User: The target is an Immunity protein 35 domain-containing protein from Chitinophagaceae: MLNFEQAKVIALSKLKEIENEAKIRLAFFENDTLSFDYGWVFFYQSEEFVKTGDTQNMIGGNAPILIDKYDGNIYLTGTRKDIKEYVKIYSEFKKTWLS

The starting binder is a nanobody, numbered sequentially along its chain: QVQLVESGGGLVQAGGSLRLSCTASGRTSGYDQMAWFRQAPGKERDRVSAIQLEFSVKWYHDSVKGRFTISRDNAKNTVYLQMNSLKPEDTAVYYCAAAEDYISKDFSDNSYWGQGTQVTVSS

Predicted complex (target, then binder):
């Protein structure tokens, strides 16, 4: 089972992959990381927006990164639903199949 | 209602591969996950793999991890089970199922099941 620091390393590696594809610097909202029964959700935006709050630097398609603490798998959630709904969908599936 | 049709079973030598398909027709809502089960003669039906349809969260039984891959084709309402490195122990009737919640080993009224496809792995 991963601890938070291990999960953050995995999430950062995924963020760098997205950063390279998008050709824009990205950063996590460090204080907003969501913890839940099956892992963590990491929120990100352009590095400049994270630093300055200037909305001209906001990007779209910045689906939060979900890391499962038990198997280390990575999921990009989405931007069409509230994050709590994505977490609920994920958690219900894991309850069904982990038990 | 939803009808599930499995295909892709057959006879294969150990170490070989097969790809099972499960195509859903009829009502396209009212379920949010699909799963594969298998039943060997004289044994209980076992869970093999499952996929959550919203963003493709996947589950695998430990006995098939690394060998089997579940996936979906959104355009065709089809879920696949790619079975690689097959062993004689994988011999069973494979069933596809769909449900909104936990899919039990017993055919429940709140889940949909296909009729099954035979997979036979010869040594």
């Amino acid at each position: 089972m991963l601890n938070f620091e291990q999960a953050k390393v995995i999430a950062l590696s995924k963020l760098k992959e997205i950063e390279n594809e998008a050709k824009i610097r990205l950063a996590f909202f460090e204080n907003d990381t969501l913890s839940f029964d099956y892992g963590w959700v990491f929120f990100y935006q352009s590095e400049e927006f994270v630093k300055t709050g200037d909305t001209q630097n906001m990007i779209g398609g910045n689906a939060p990164i979900l890391i499962d603490k038990y198997d280390g798998n990575i999921y990009l959630t989405g931007t069409r639903k509230d994050i709590k709904e994505y977490v609920k969908i994920y958690s219900e599936f894991k309850k069904t199949w982990l038990s | 209602q939803v009808q599930l049709v499995e295909s892709g079973g057959g006879l294969v030598q150990a170490g070989g591969s097969l790809r099972l398909s499960c195509t859903a027709s009829g009502r396209t809502s009212g379920y949010d996950q699909m799963a594969w089960f298998r039943q060997a003669p004289g044994k209980e039906r076992d869970r093999v793999s499952a996929i959550q349809l919203e963003f493709s969260v996947k589950w695998y039984h430990d006995s098939v991890k690394g060998r089997f891959t579940i996936s979906r084709d959104n355009a065709k309402n089809t879920v696949y089970l790619q079975m690689n490195s097959l062993k004689p122990e994988d011999t069973a009737v494979y069933y596809c199922a769909a449900a909104e919640d936990y899919i039990s080993k017993d055919f429940s009224d709140n889940s949909y099941w296909g009729q099954g496809t035979q997979v036979t792995v010869s040594s």

Where do they meet?

Expert: All structures and binding changes here are computed predictions, not laboratory measurements. The site is largely helical and rich in aromatic residues. Binder Q33, A35, F37, R47, A50 and W59 surround target W97. In CDR2, Q52, F55 and V57 cover target Y75, Y86, I89, Y90 and F93, while E54 forms a salt bridge with target R80.

User: Binder I51 grazes target F93, F55 rests on Y86, I89 and Y90, and D101 in CDR3 has no steady partner. Would you expect I51→V/F55→H/D101→E to help engagement?

Expert: No, it should hinder engagement severely. No reliable bound arrangement emerges. Histidine may be too polar for that patch, but the three changes cannot be separated.

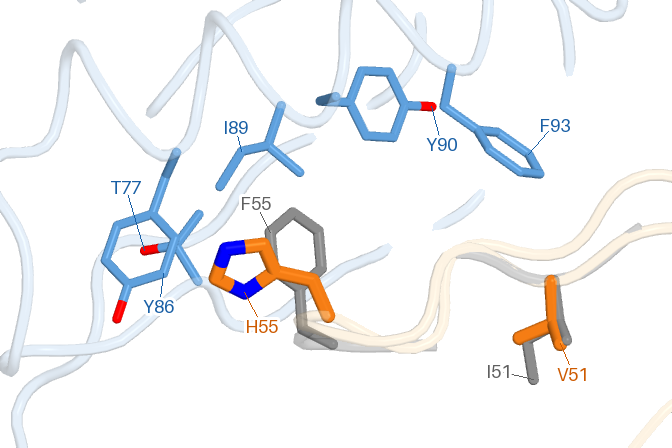
F55→H and I51→V near target Y86, I89, Y90 and F93, with old side chains gray, new ones orange and target residues blue. Each close-up shows one of several predicted models, with close polar atoms joined by dashes; a bond that most other predictions lack is treated as absent in the text.

User: If F55→I alone were built, on that same patch, would it beat the starting design?

Expert: Most likely yes, by a wide margin, and it becomes the best design so far. I55 keeps target Y86 and Y90 and trades I89 for T77. A smaller, branched hydrocarbon may fit there better than a flat ring.

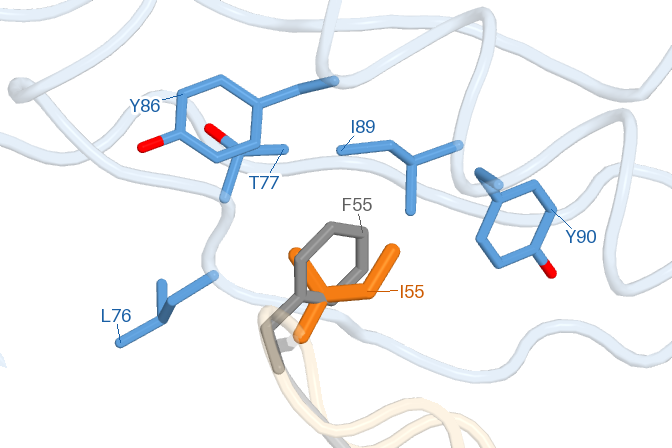
F55→I beside target T77, Y86, I89 and Y90.

User: Rank I55→R, replacing that contact with target T77, Y86 and Y90, against the best design so far.

Expert: The isoleucine design is predicted to bind far more strongly. The variant cannot be placed with confidence, plausibly because burying a long, charged side chain among these rings is costly.

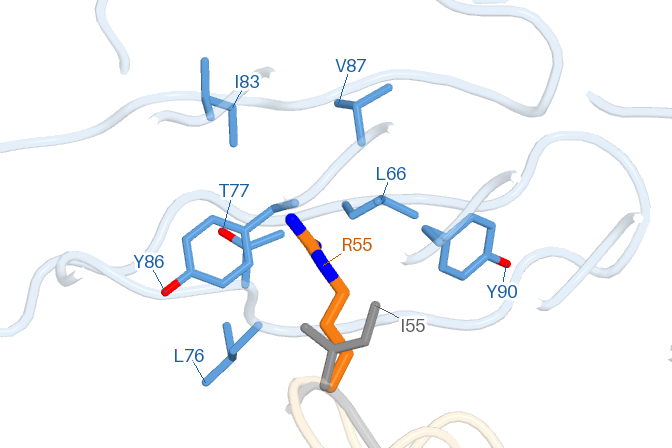
I55→R beside target T77, Y86 and Y90.

User: Binder Q52 lies against target I89 and F93. What happens to affinity with Q52→M?

Expert: Predicted affinity holds steady, so Q52 stays. Methionine adds target Y90 and binder D32 reaches I89, but binder I55 loses Y90, so the gains and loss may cancel.

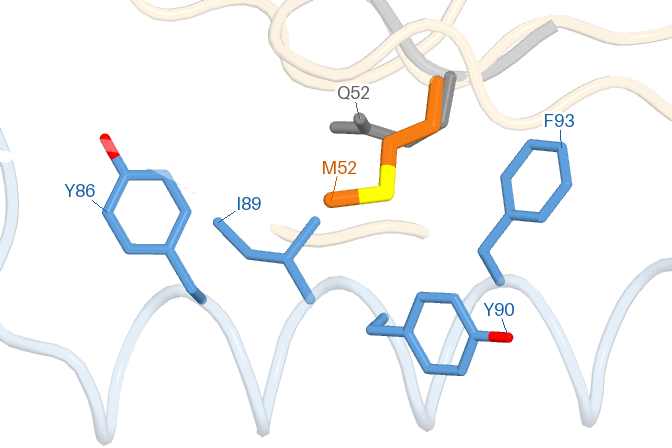
Q52→M beside target I89, Y90 and F93.

User: Binder A35 in CDR1 touches target W97, I55 sits on its patch, and V57 meets Y75, Y90 and F93. Should A35→G/I55→R/V57→L keep, gain or lose binding?

Expert: It is likely to lose a great deal. No convincing complex forms, and the arginine, already damaging alone, could account for that.

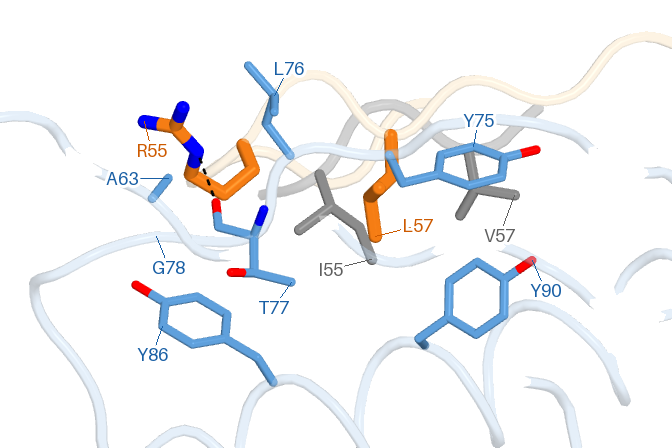
I55→R and V57→L beside target Y75, Y86 and Y90.

User: Binder D101 sits near the like charge of target E92. Would you expect D101→S to help?

Expert: No, modelled engagement seems unaffected, and D101 stays. Serine only brushes target E92 and T96, and the repulsion it removes is probably minor.

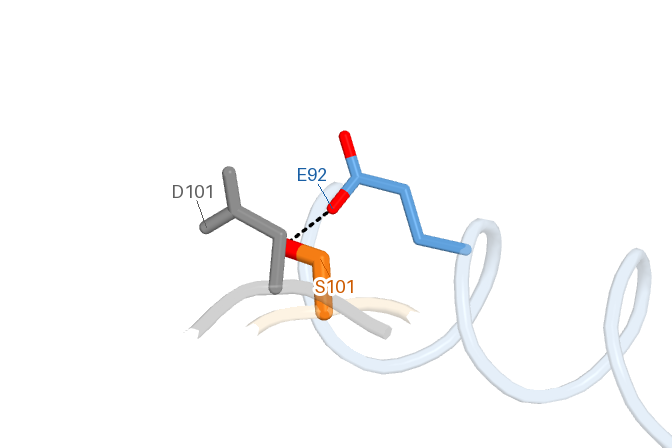
D101→S beside target E92.

User: Binder Q33 touches target F93 and hydrogen-bonds to W97, Q52 meets I89 and F93, and I55 meets T77, Y86 and Y90. Would Q33→L/Q52→E/I55→L beat the best design so far?

Expert: Probably not; they would be even, so it is set aside. L33 swaps the hydrogen bond for nonpolar contact, E52 keeps the same partners, and L55 adds target I89. Contacts elsewhere come and go, perhaps balancing out.

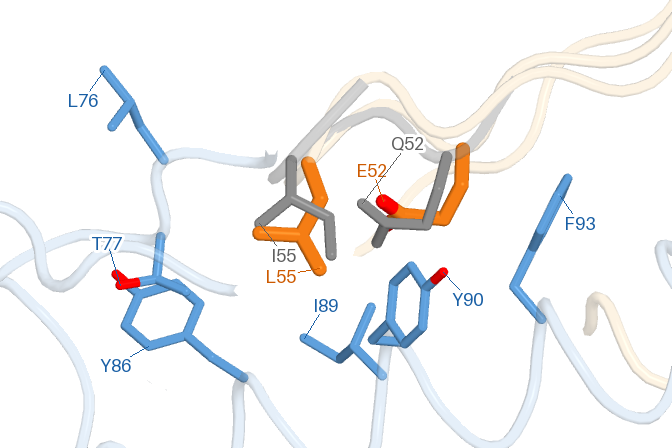
I55→L and Q52→E beside target Y86, I89, Y90 and F93.

User: Binder V57 nestles against target Y75, Y90 and F93. How does V57→L alone rank?

Expert: The valine design is predicted to bind more strongly. Leucine reaches the same three residues, so the contacts do not explain the drop, though its extra bulk may fit poorly.

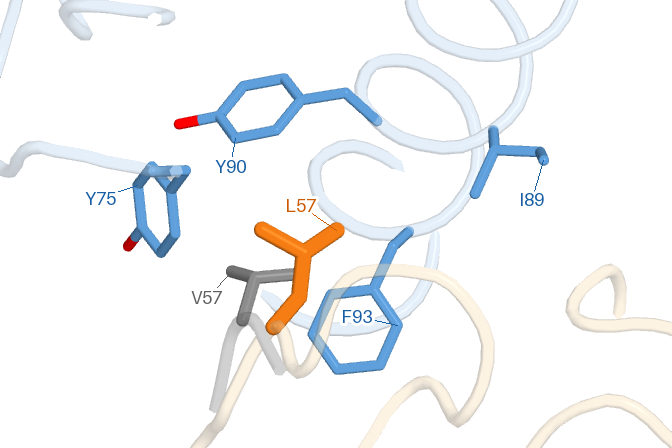
V57→L beside target Y75, Y90 and F93.

User: What happens to affinity with I55→T, at the contact with target T77, Y86 and Y90?

Expert: Predicted affinity falls sharply, leaving no dependable bound structure. Threonine branches like isoleucine but is smaller and carries a hydroxyl, which suggests that this patch needs nonpolar surface.

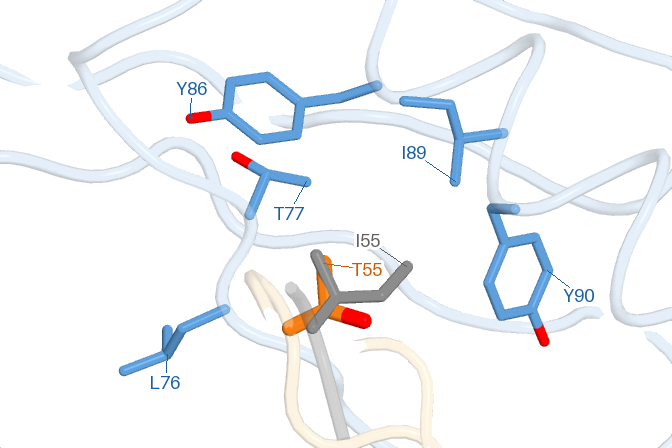
I55→T beside target T77, Y86 and Y90.

User: Binder V57 meets its three aromatic partners, while Y102 and I103 in CDR3 touch target T96 and W97, respectively. Should V57→Y/Y102→S/I103→N keep, gain or lose binding?

Expert: It is likely to lose heavily, with no clear binding mode. Tyrosine may crowd position 57, though the CDR3 changes also remove nonpolar surface.

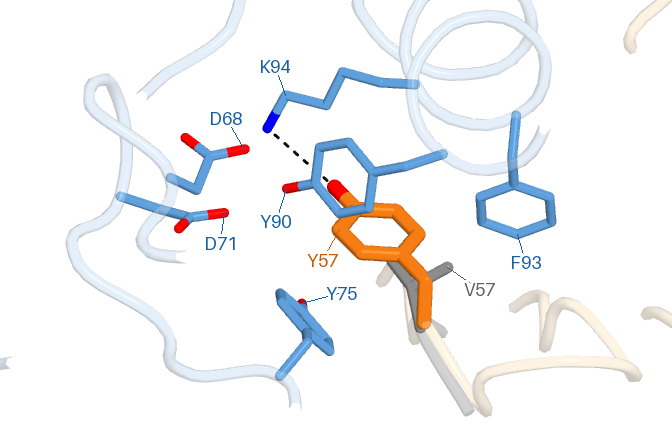
V57→Y beside target Y75, Y90, F93 and K94.

User: Would you expect A35→F/I55→Q/V57→L to help, replacing the contact with target W97 and the two around Y90?

Expert: No, it should greatly hinder engagement. No trustworthy complex emerges. L57 is already unfavorable alone, and a bulky F35 or polar Q55 could add to the harm.

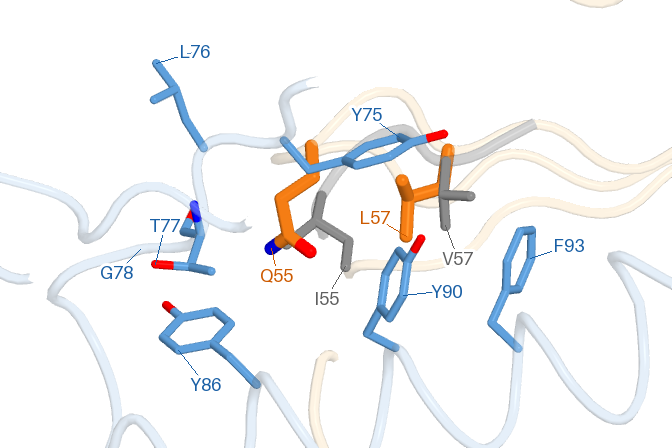
I55→Q and V57→L beside target Y75, Y86, Y90 and F93.

User: Binder W59 lies on target F93, W97 and L98 and hydrogen-bonds to the W97 backbone, while I55 and V57 flank Y90. Would I55→L/V57→Y/W59→V beat the best design so far?

Expert: Probably not; it would fall far short, and its placement is uncertain. Valine cannot supply tryptophan's broad face or side-chain hydrogen bond, but Y57 may share the blame.

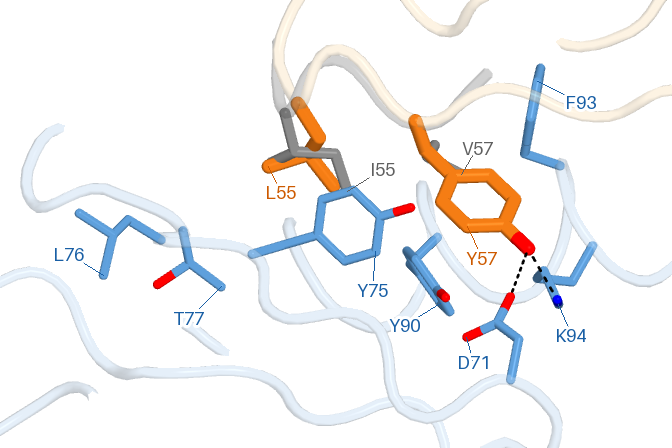
V57→Y and I55→L beside target Y75, T77, Y90 and F93.

User: Binder A50 in CDR2 touches target F93 and W97. Rank A50→F against the best design so far.

Expert: The alanine design should bind far more strongly. The variant finds no settled fit, probably because another ring has no room there.

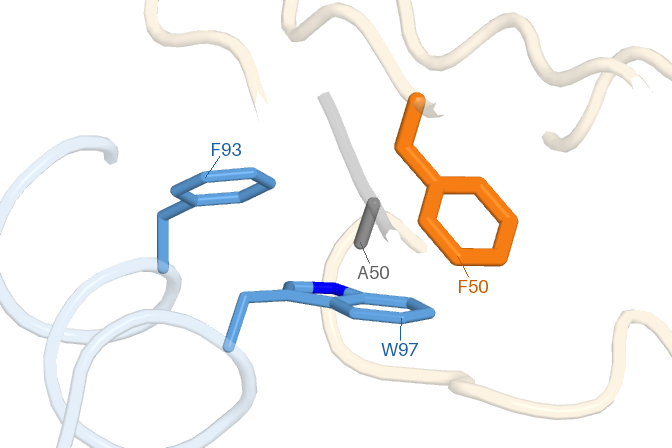
A50→F beside target F93 and W97.

User: Binder Y102 leans on target T96. What happens to affinity with Y102→H?

Expert: Predicted affinity rises, and this step is carried forward. H102 has no steady target contact, but binder K105 gains T96 while I103 leaves W97. CDR3 may settle differently, making the benefit indirect.

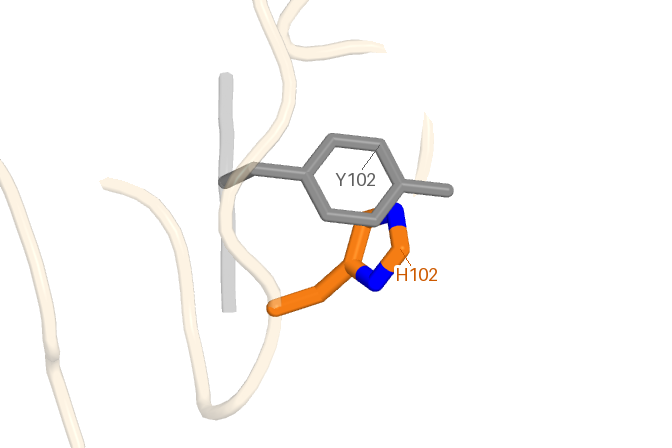
Y102→H, with no target residue near enough to be drawn.

User: Binder A35 now lacks a steady partner, I55 meets target T77, Y86 and Y90, and K58 skims F93 and L98. Should A35→V/I55→L/K58→R keep, gain or lose binding?

Expert: It is likely to gain, and becomes the best design so far. V35 reaches target W97, L55 adds I89, and R58 remains peripheral. Binder Q33 also settles against W97 as F107 leaves it. Fuller nonpolar packing may be responsible, but no single change can take the credit.

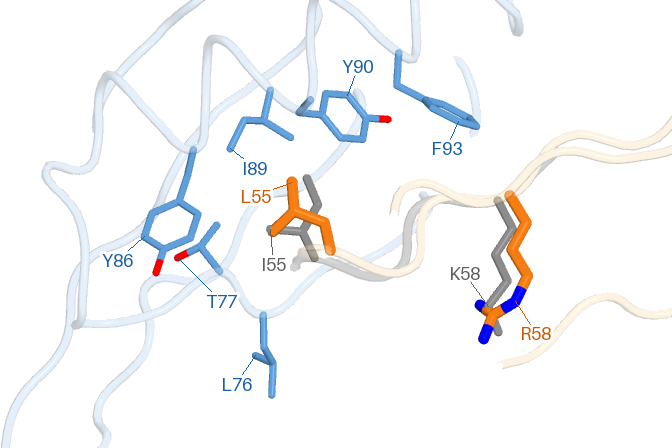
I55→L and K58→R with target T77, Y86, I89, Y90 and F93.

User: Binder S104 in CDR3 only brushes target T96 and W97. Would you expect S104→I to help?

Expert: No, it should hinder engagement. I104 finds no steady partner, and binder Q33 loses its packing against W97. The bulkier residue may disturb the loop.

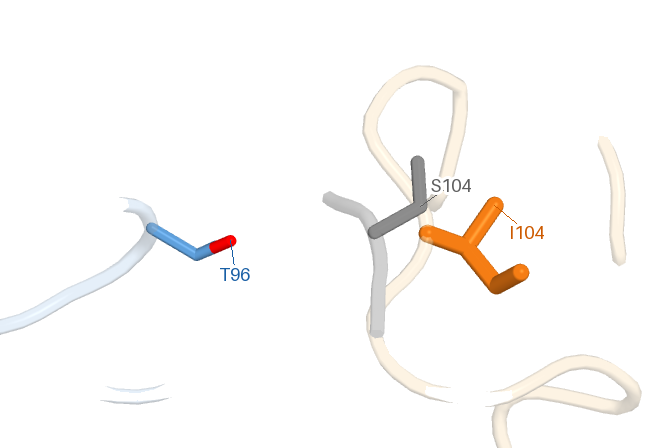
S104→I beside target T96.

User: Binder D32 in CDR1 makes no lasting contact. Would D32→Y beat the best design so far?

Expert: Probably not; they would be level, so D32 stays. Tyrosine reaches target I89, but contacts lost elsewhere with Y86 and W97 may offset that.

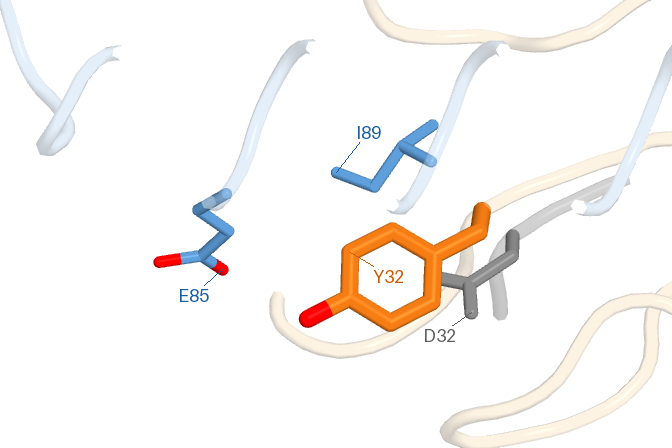
D32→Y beside target E85 and I89.

User: Binder I103 now rests on target E92, F93 and T96. How does I103→L rank?

Expert: The isoleucine design is expected to bind more strongly. Leucine holds none of those contacts, suggesting that the position of the branch matters.

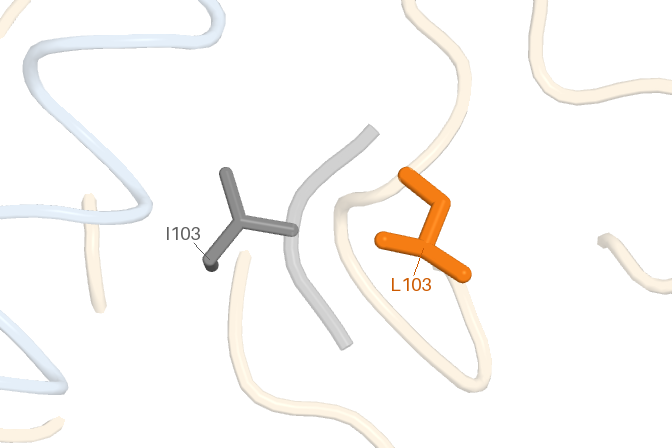
I103→L, with no target residue near enough to be drawn.

User: Binder Q33 hydrogen-bonds to target W97, S56 grazes Y75, and V57 meets Y75, Y90 and F93. What happens to affinity with Q33→V/S56→G/V57→P?

Expert: Computed affinity holds steady, and the step is not kept. V33 touches target F93 instead, G56 still grazes Y75, and P57 retains all three partners, perhaps because proline is compact like valine.

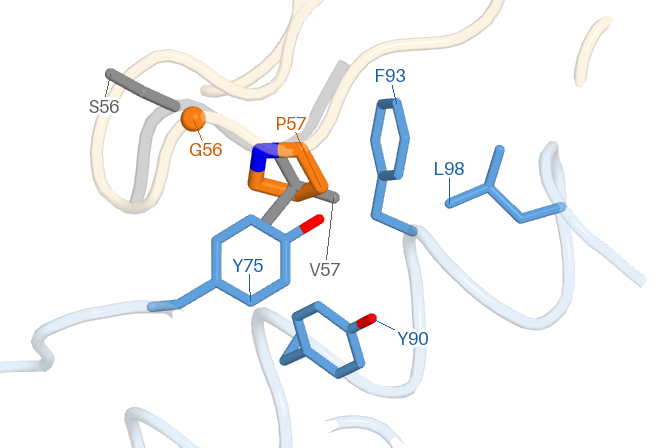
V57→P and S56→G beside target Y75, Y90 and F93.

User: Which design is best overall, and what does this target want?

Expert: The best carries A35→V/F55→L/K58→R/Y102→H and is predicted to bind far better than the start, with a confidently modelled interface: QVQLVESGGGLVQAGGSLRLSCTASGRTSGYDQMVWFRQAPGKERDRVSAIQLELSVRWYHDSVKGRFTISRDNAKNTVYLQMNSLKPEDTAVYYCAAAEDHISKDFSDNSYWGQGTQVTVSS

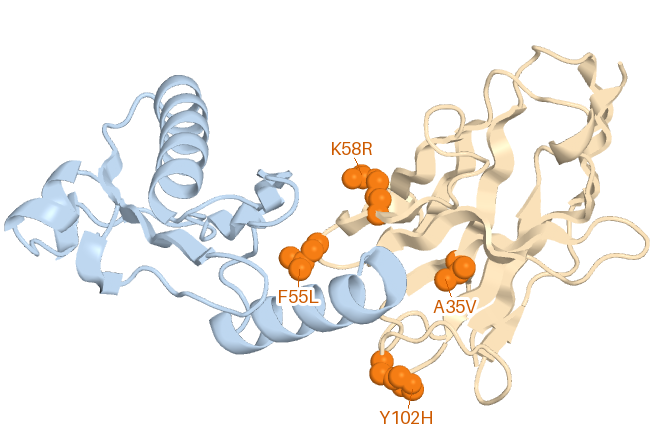
The final complex, with the target pale blue, the binder pale orange and side chains that differ from the start as orange spheres.

The predictions favor closely fitted nonpolar side chains against the target's aromatic surface. That means isoleucine or leucine at binder position 55 against target Y86 and Y90, and a compact residue such as valine at 57. Around target F93 and W97, they favor a small A50 and isoleucine at 103.

The best design also sets V35 and W59 against target W97, with hydrogen bonds from binder Q33, W59 and K105 and salt bridges from E54 to target R80 and K81, though none of these is tested alone. Histidine is favored over tyrosine at 102, apparently indirectly.

The predictions argue against charged or polar residues at 55, extra bulk at 50 or 57, leucine at 103 and isoleucine at 104.